The target was a winged helix-turn-helix domain-containing protein from Paraburkholderia atlantica.

Target sequence: MKIGDLEVVRASRVVLRSGVPVKLSNRAYDLLELLIDANGALVSTKTILTKVWPTTIVEENNIQVHIYALRRMLGQHKHLIQTSFGRGYRLALSVAPDLKNATTHRPGKRSRESNLMGIRTGISP

Starting minibinder sequence: SPEQDERARNFALRFFKVAREIATRIIRRLQRAGLSEEEVDEADQRLWDAFERRGDVLLEELQQ

In silico complex, binder last:
């Protein structure tokens, strides 16, 4: 499955960029897969907490750490992860891009190395 | 050093946790001011992008 310039290989639980694995924590990968499985539908905060932390009690704010990691991995495609405030998150999968107007083209952070937060080290609350 | 790396990771976790709390309070005030769901979601995204940019700068400084 492709998302922007990334390929998700479910059988091996890896994300590839141009054939090269991208480092991603298990929590961030579980979150990504959950959003993919929803096929563009909203995934509630409760569902995310239950699925990604099934045996650990964590606060909703911990989701944002992993959303941050996924958005940094997506880079110029980070707009595909969308927040519905107070409800949850969705991955806007492109049959026709959910970028019907140019305002969703907000790539303001490309000049900065952005995988500090746990994509590489597996930071997991 | 390993100790400095751990401090940077702990800072990042705390920073984004607090940032989400602050952003939520701001966005709820906008909701009460009558913005549509689309306007609220766009404002939340723009605010979060600003927090991400600040967090990136601070993490880079901590690792110097």

All structures and binding outcomes reported here were computed, and none was measured.

## Design 1: D44Y

Asp44, on the binder's second helix, only grazed target Thr83 and Phe85. The D44Y variant was predicted to bind far more avidly than the starting design and became the baseline for further mutation. Tyr44 packed against both residues, and in the shifted pose binder Asp41 gained a hydrogen bond to target Ser84. The aromatic ring probably filled space that a short carboxylate could not.

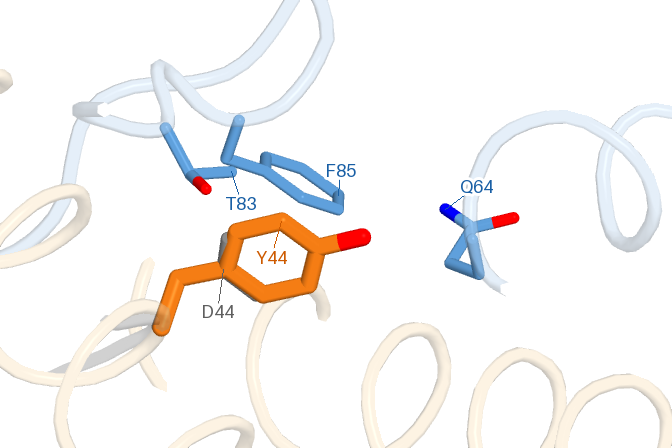
D44Y is shown beside target Gln64, Thr83 and Phe85, with the old side chain gray, the new one orange and target residues blue. In every panel, a dashed line is a polar contact in that particular model; only those that persist from model to model count as bonds in the text.

## Design 2: D41A/D56Q

On the second helix, binder Asp41 hydrogen-bonded to target Ser84 and the Phe85 backbone and paired with Arg87, while Asp56 engaged target Tyr68 and Arg72. With D41A/D56Q, predicted binding weakened greatly. No reliable pose emerged. Removing carboxylates from separate anchoring sites may have been responsible, although their contributions could not be separated.

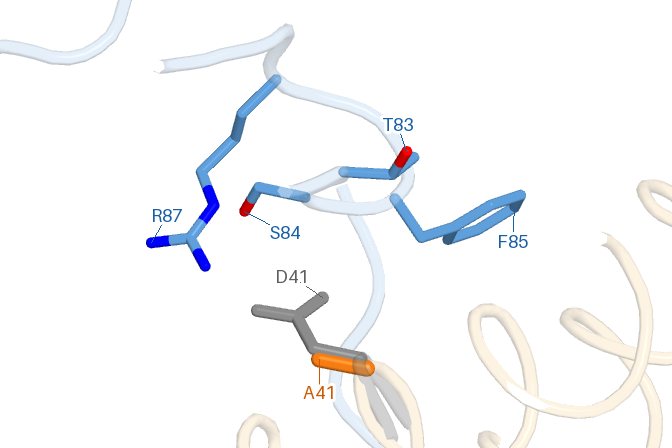
D41A is overlaid on the earlier pose, near target Thr83, Ser84, Phe85 and Arg87.

## Design 3: D41E/A43M

This design lengthened binder Asp41 and replaced nearby Ala43, which had no stable target contact. Next to the baseline, the variant bound worse in the model. Glu41 kept the hydrogen bonds to target Ser84 and Phe85 but lost the Arg87 salt bridge, and binder Val40 left Phe85. The longer acid may have fitted poorly, though Met43, despite making no steady contact, could have contributed.

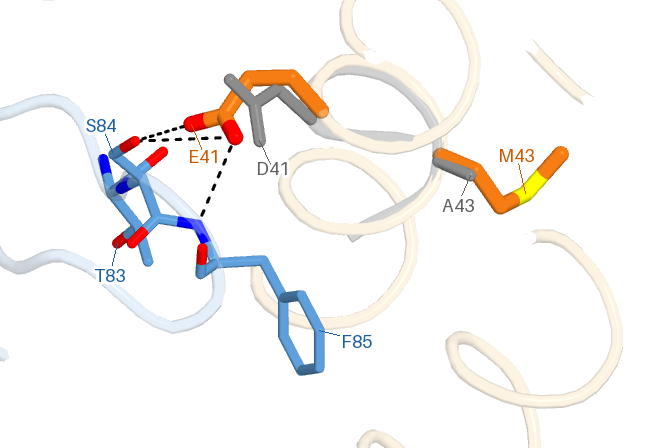
D41E/A43M is shown with target Thr83, Ser84 and Phe85.

## Design 4: L13F

Leu13, on the binder's first helix, packed against target Asn62 and Val65. The L13F variant was expected to bind less avidly than the baseline. Phe13 contacted Asn61 and Val65, but the pose moved, drawing binder Ala12 off Val65 and Phe16 off Gln64 and Val65. The ring was probably too bulky for close packing against this target helix.

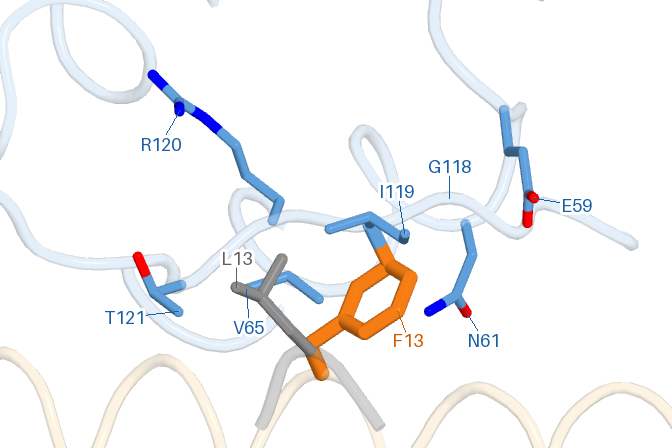
L13F is shown near target Glu59, Asn61 and Val65.

## Design 5: D56A

Binder Asp56 hydrogen-bonded to target Tyr68 and formed a salt bridge with Arg72. With D56A alone, computed binding weakened. Ala56 still packed against Tyr68 but made neither polar interaction, suggesting that the carboxylate mattered here.

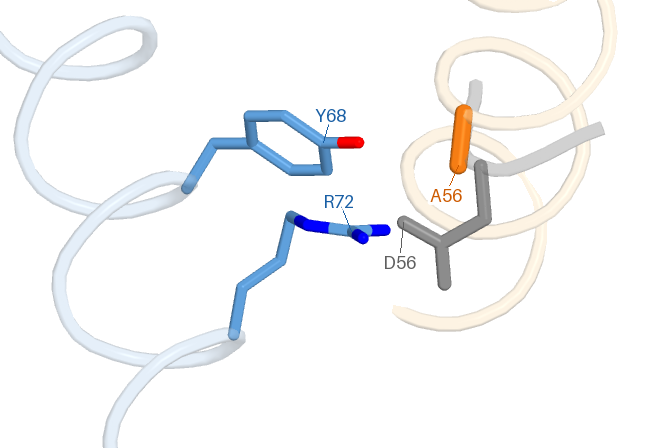
D56A is shown with target Tyr68 and Arg72.

## Design 6: R20H/E39Q

Binder Arg20, on the first helix, lay against target Gln64 and formed a salt bridge with Glu60, while Glu39 touched target Met117. Next to the baseline, the variant was predicted to bind worse. His20 hydrogen-bonded to Gln64 but lost Glu60, and Gln39 had no stable contact. The missing charge pair was a plausible cause, though it was not isolated.

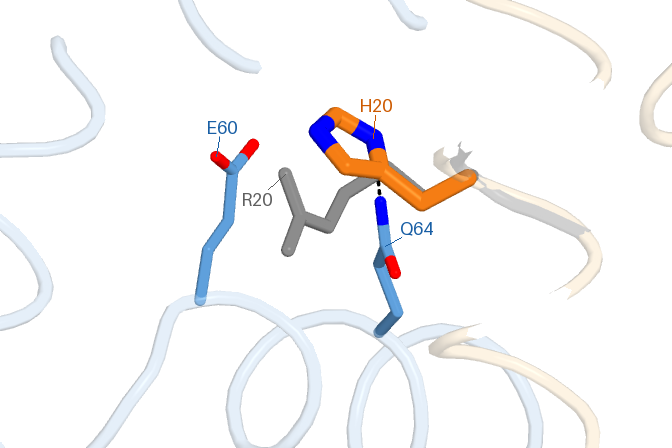
R20H is shown with target Glu60 and Gln64.

## Design 7: G55L

Gly55, late in the binder's second helix, scarcely reached target Tyr68. The G55L variant was predicted to bind far more avidly and became the baseline. Leu55 packed against Tyr68, and binder Tyr44 gained contact with target Ser84 as the pose adjusted. Leucine probably covered exposed aromatic surface and may also have stabilized the helix, which glycine does poorly.

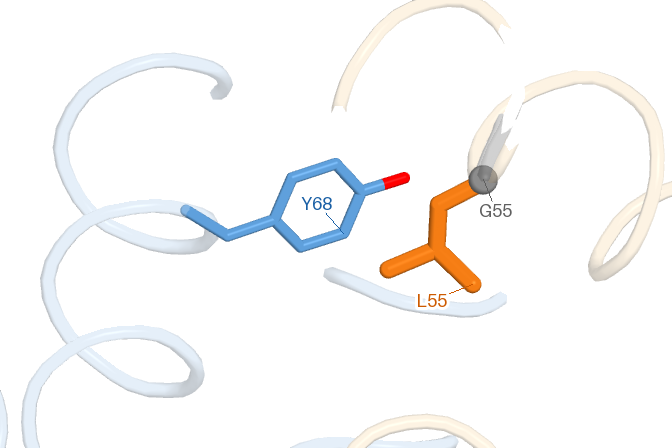
G55L is shown against target Tyr68.

## Design 8: Q4R/L59F

Binder Gln4 had no persistent target contact, whereas Leu59 packed against target Tyr68. With Q4R/L59F, modelled binding held steady, and the baseline was retained. Arg4 found no partner and Phe59 kept the Tyr68 contact, so the larger hydrophobic group apparently added little.

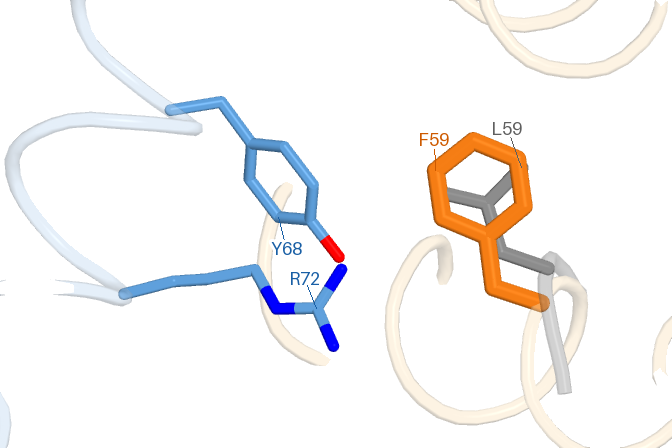
L59F is shown near target Tyr68 and Arg72.

## Design 9: K17V/R20T

Binder Lys17 and Arg20, a helical turn apart, formed salt bridges with target Glu59 and Glu60, respectively. Next to the baseline, the variant bound worse in the prediction. Val17 still touched target Asn61 and Thr20 hydrogen-bonded to Gln64, but both bridges disappeared. Together with Design 6, this suggested that the acidic patch favored long, positive side chains.

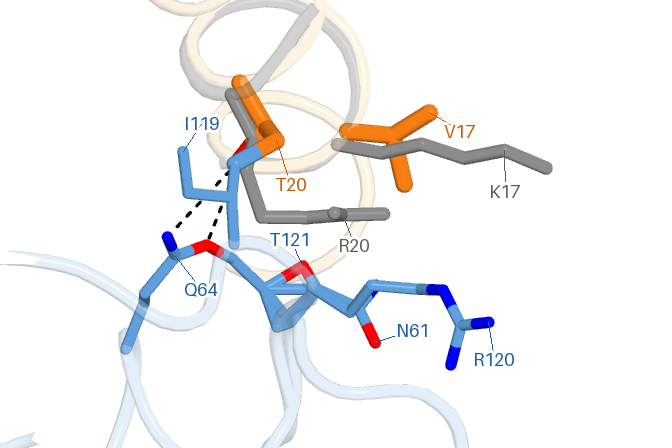
K17V/R20T is shown near target Asn61 and Gln64.

## Design 10: R9F

Arg9, early in the binder's first helix, had no stable target contact. The R9F variant was expected to bind about as well as the baseline and was not adopted. Phe9 packed against target Val65, His66 and Ser124; why this brought no gain was unclear.

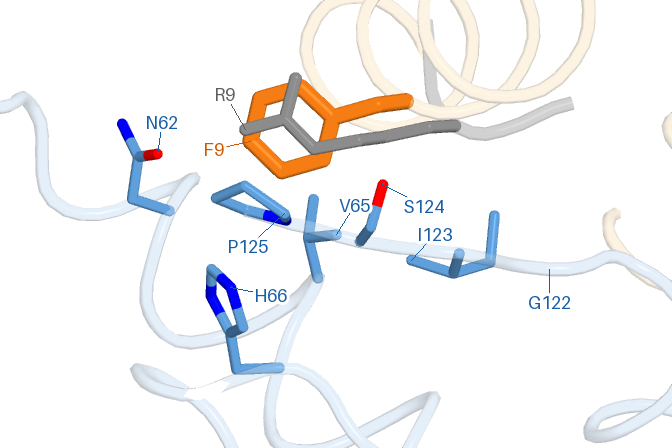
R9F is shown near target Asn62, Val65, His66 and Ser124.

## Design 11: D5E

Binder Asp5, near the N-terminus, also lacked a lasting contact. With D5E, predicted binding was essentially unchanged, and the baseline stood. Glu5 kept the charge and likewise found no partner, consistent with a peripheral position.

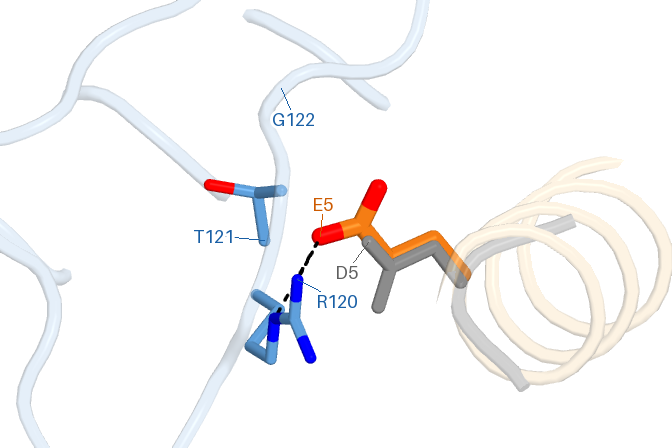
D5E is shown near target Arg120, Thr121 and Gly122.

## Design 12: D41R/E52A

Binder Asp41 gripped target Ser84 and Phe85, while Glu52, further along the second helix, packed against target Tyr68 and paired with Arg71 and Arg72. Next to the baseline, the variant was predicted to bind far worse. Arg41 only brushed Thr83, Ala52 retained just the Tyr68 contact, and binder Gln31 left Phe85. Lost hydrogen bonds, a positive charge near target Arg87 and the truncation at position 52 could each have contributed.

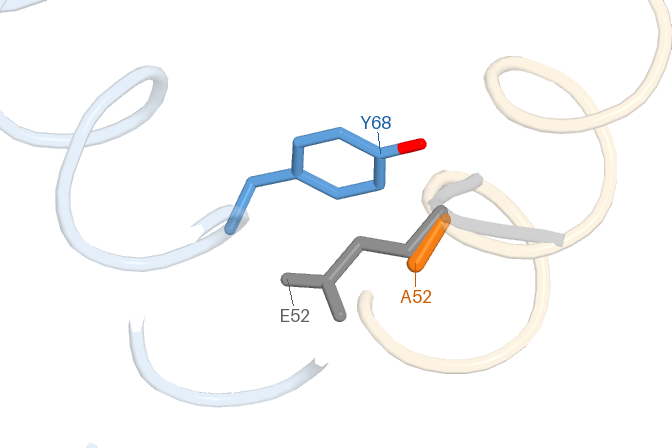
E52A is shown beside target Tyr68.

## Design 13: Q45D

Binder Gln45 hydrogen-bonded to the backbone of Thr83, in a target strand. The Q45D variant was expected to bind less avidly than the baseline. Asp45 kept that bond and added further contact with Thr83, so the contacts did not explain the decline. Partly burying a charge may have been costly.

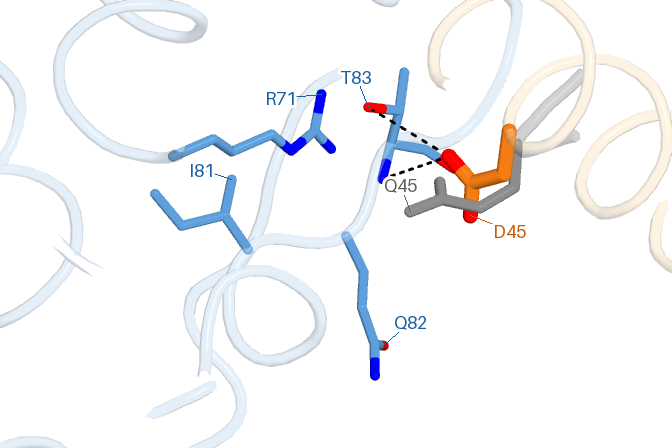
Q45D is shown with target Arg71, Ile81, Gln82 and Thr83.

## Design 14: I27M/E52Y

Ile27, on the binder's first helix, packed against target Phe85, and Glu52 engaged target Tyr68, Arg71 and Arg72. With I27M/E52Y, predicted binding improved, and both mutations entered the baseline. Met27 stayed on Phe85, Tyr52 packed against Tyr68 and Arg71, and binder Arg20 gained a hydrogen bond to target Gln64. Aromatic packing may have compensated for the lost salt bridges, as alanine could not, but neither mutation was tested alone.

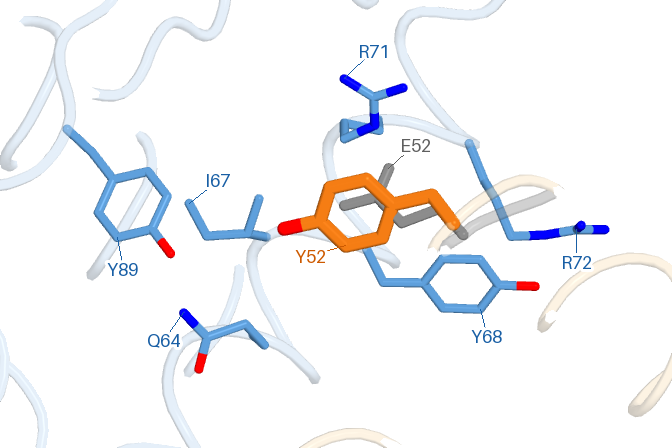
E52Y is shown near target Ile67, Tyr68, Arg71 and Arg72.

## Design 15: E6A

Binder Glu6, early in the first helix, made no sustained target contact. Next to the baseline, the E6A variant bound equally well in the model and was not carried forward. Ala6 also stayed clear of the target, which probably explained the tolerance.

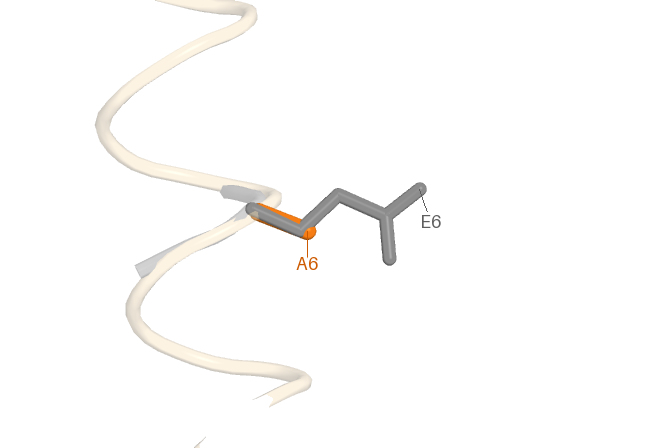
E6A is shown with no target residue close enough to draw.

## Design 16: R28V

Arg28, on the binder's first helix, packed against target Phe85. The R28V variant was predicted to bind about as well as the baseline, which was kept. Val28 preserved the contact, suggesting that it relied on nonpolar atoms more than on charge.

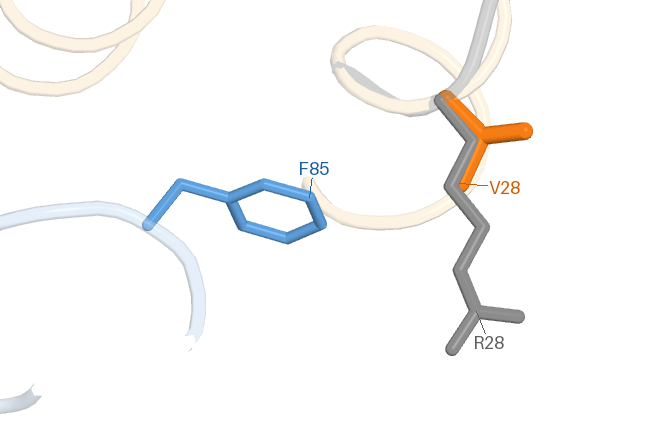
R28V is shown against target Phe85.

## Design 17: D49N

Asp49, on the binder's second helix, formed a salt bridge with target Arg71. With D49N, computed binding held steady, and Asp49 was retained. Asn49 hydrogen-bonded to the same arginine, so a neutral polar group appeared sufficient.

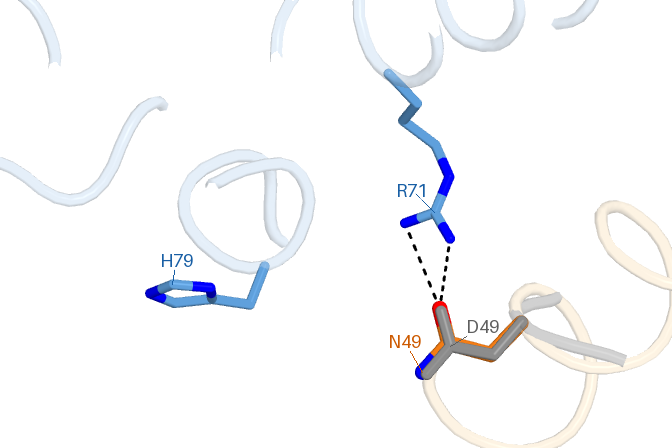
D49N is shown with target Arg71 and His79.

## What the predictions favored

The best design carried I27M/D44Y/E52Y/G55L and was predicted to bind far better than the starting minibinder, with a confidently modelled interface.

Final sequence: SPEQDERARNFALRFFKVAREIATRIMRRLQRAGLSEEEVDEAYQRLWDAFYRRLDVLLEELQQ

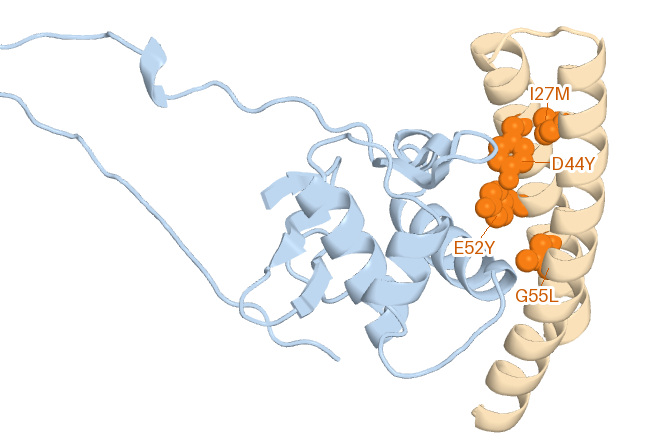
The final complex is shown with the target pale blue, the binder pale orange and the mutated side chains as orange spheres.

The predictions chiefly favored covering two aromatic residues of the target. Phe85, in a loop, was met by binder Tyr44 alongside Met27 and Val40, while Tyr68, in a helix, was met by Leu55 with Phe16, Tyr52 and Leu59. The largest predicted gains came from placing an aromatic residue at position 44 and a hydrophobic one at 55, where small residues had hardly reached the target.

Around this packing, the predictions supported keeping binder Asp41 at target Ser84 and Phe85, Asp56 at Tyr68 and Arg72, and basic Lys17 and Arg20 opposite Glu59 and Glu60, although only Asp56 among these was tested alone. They disfavored shortening or neutralizing these side chains, lengthening Asp41 or reversing its charge, enlarging Leu13 to phenylalanine and replacing neutral Gln45 with aspartate. Binder positions 4, 5, 6, 9, 28, 49 and 59 tolerated the mutations tried, without predicted benefit.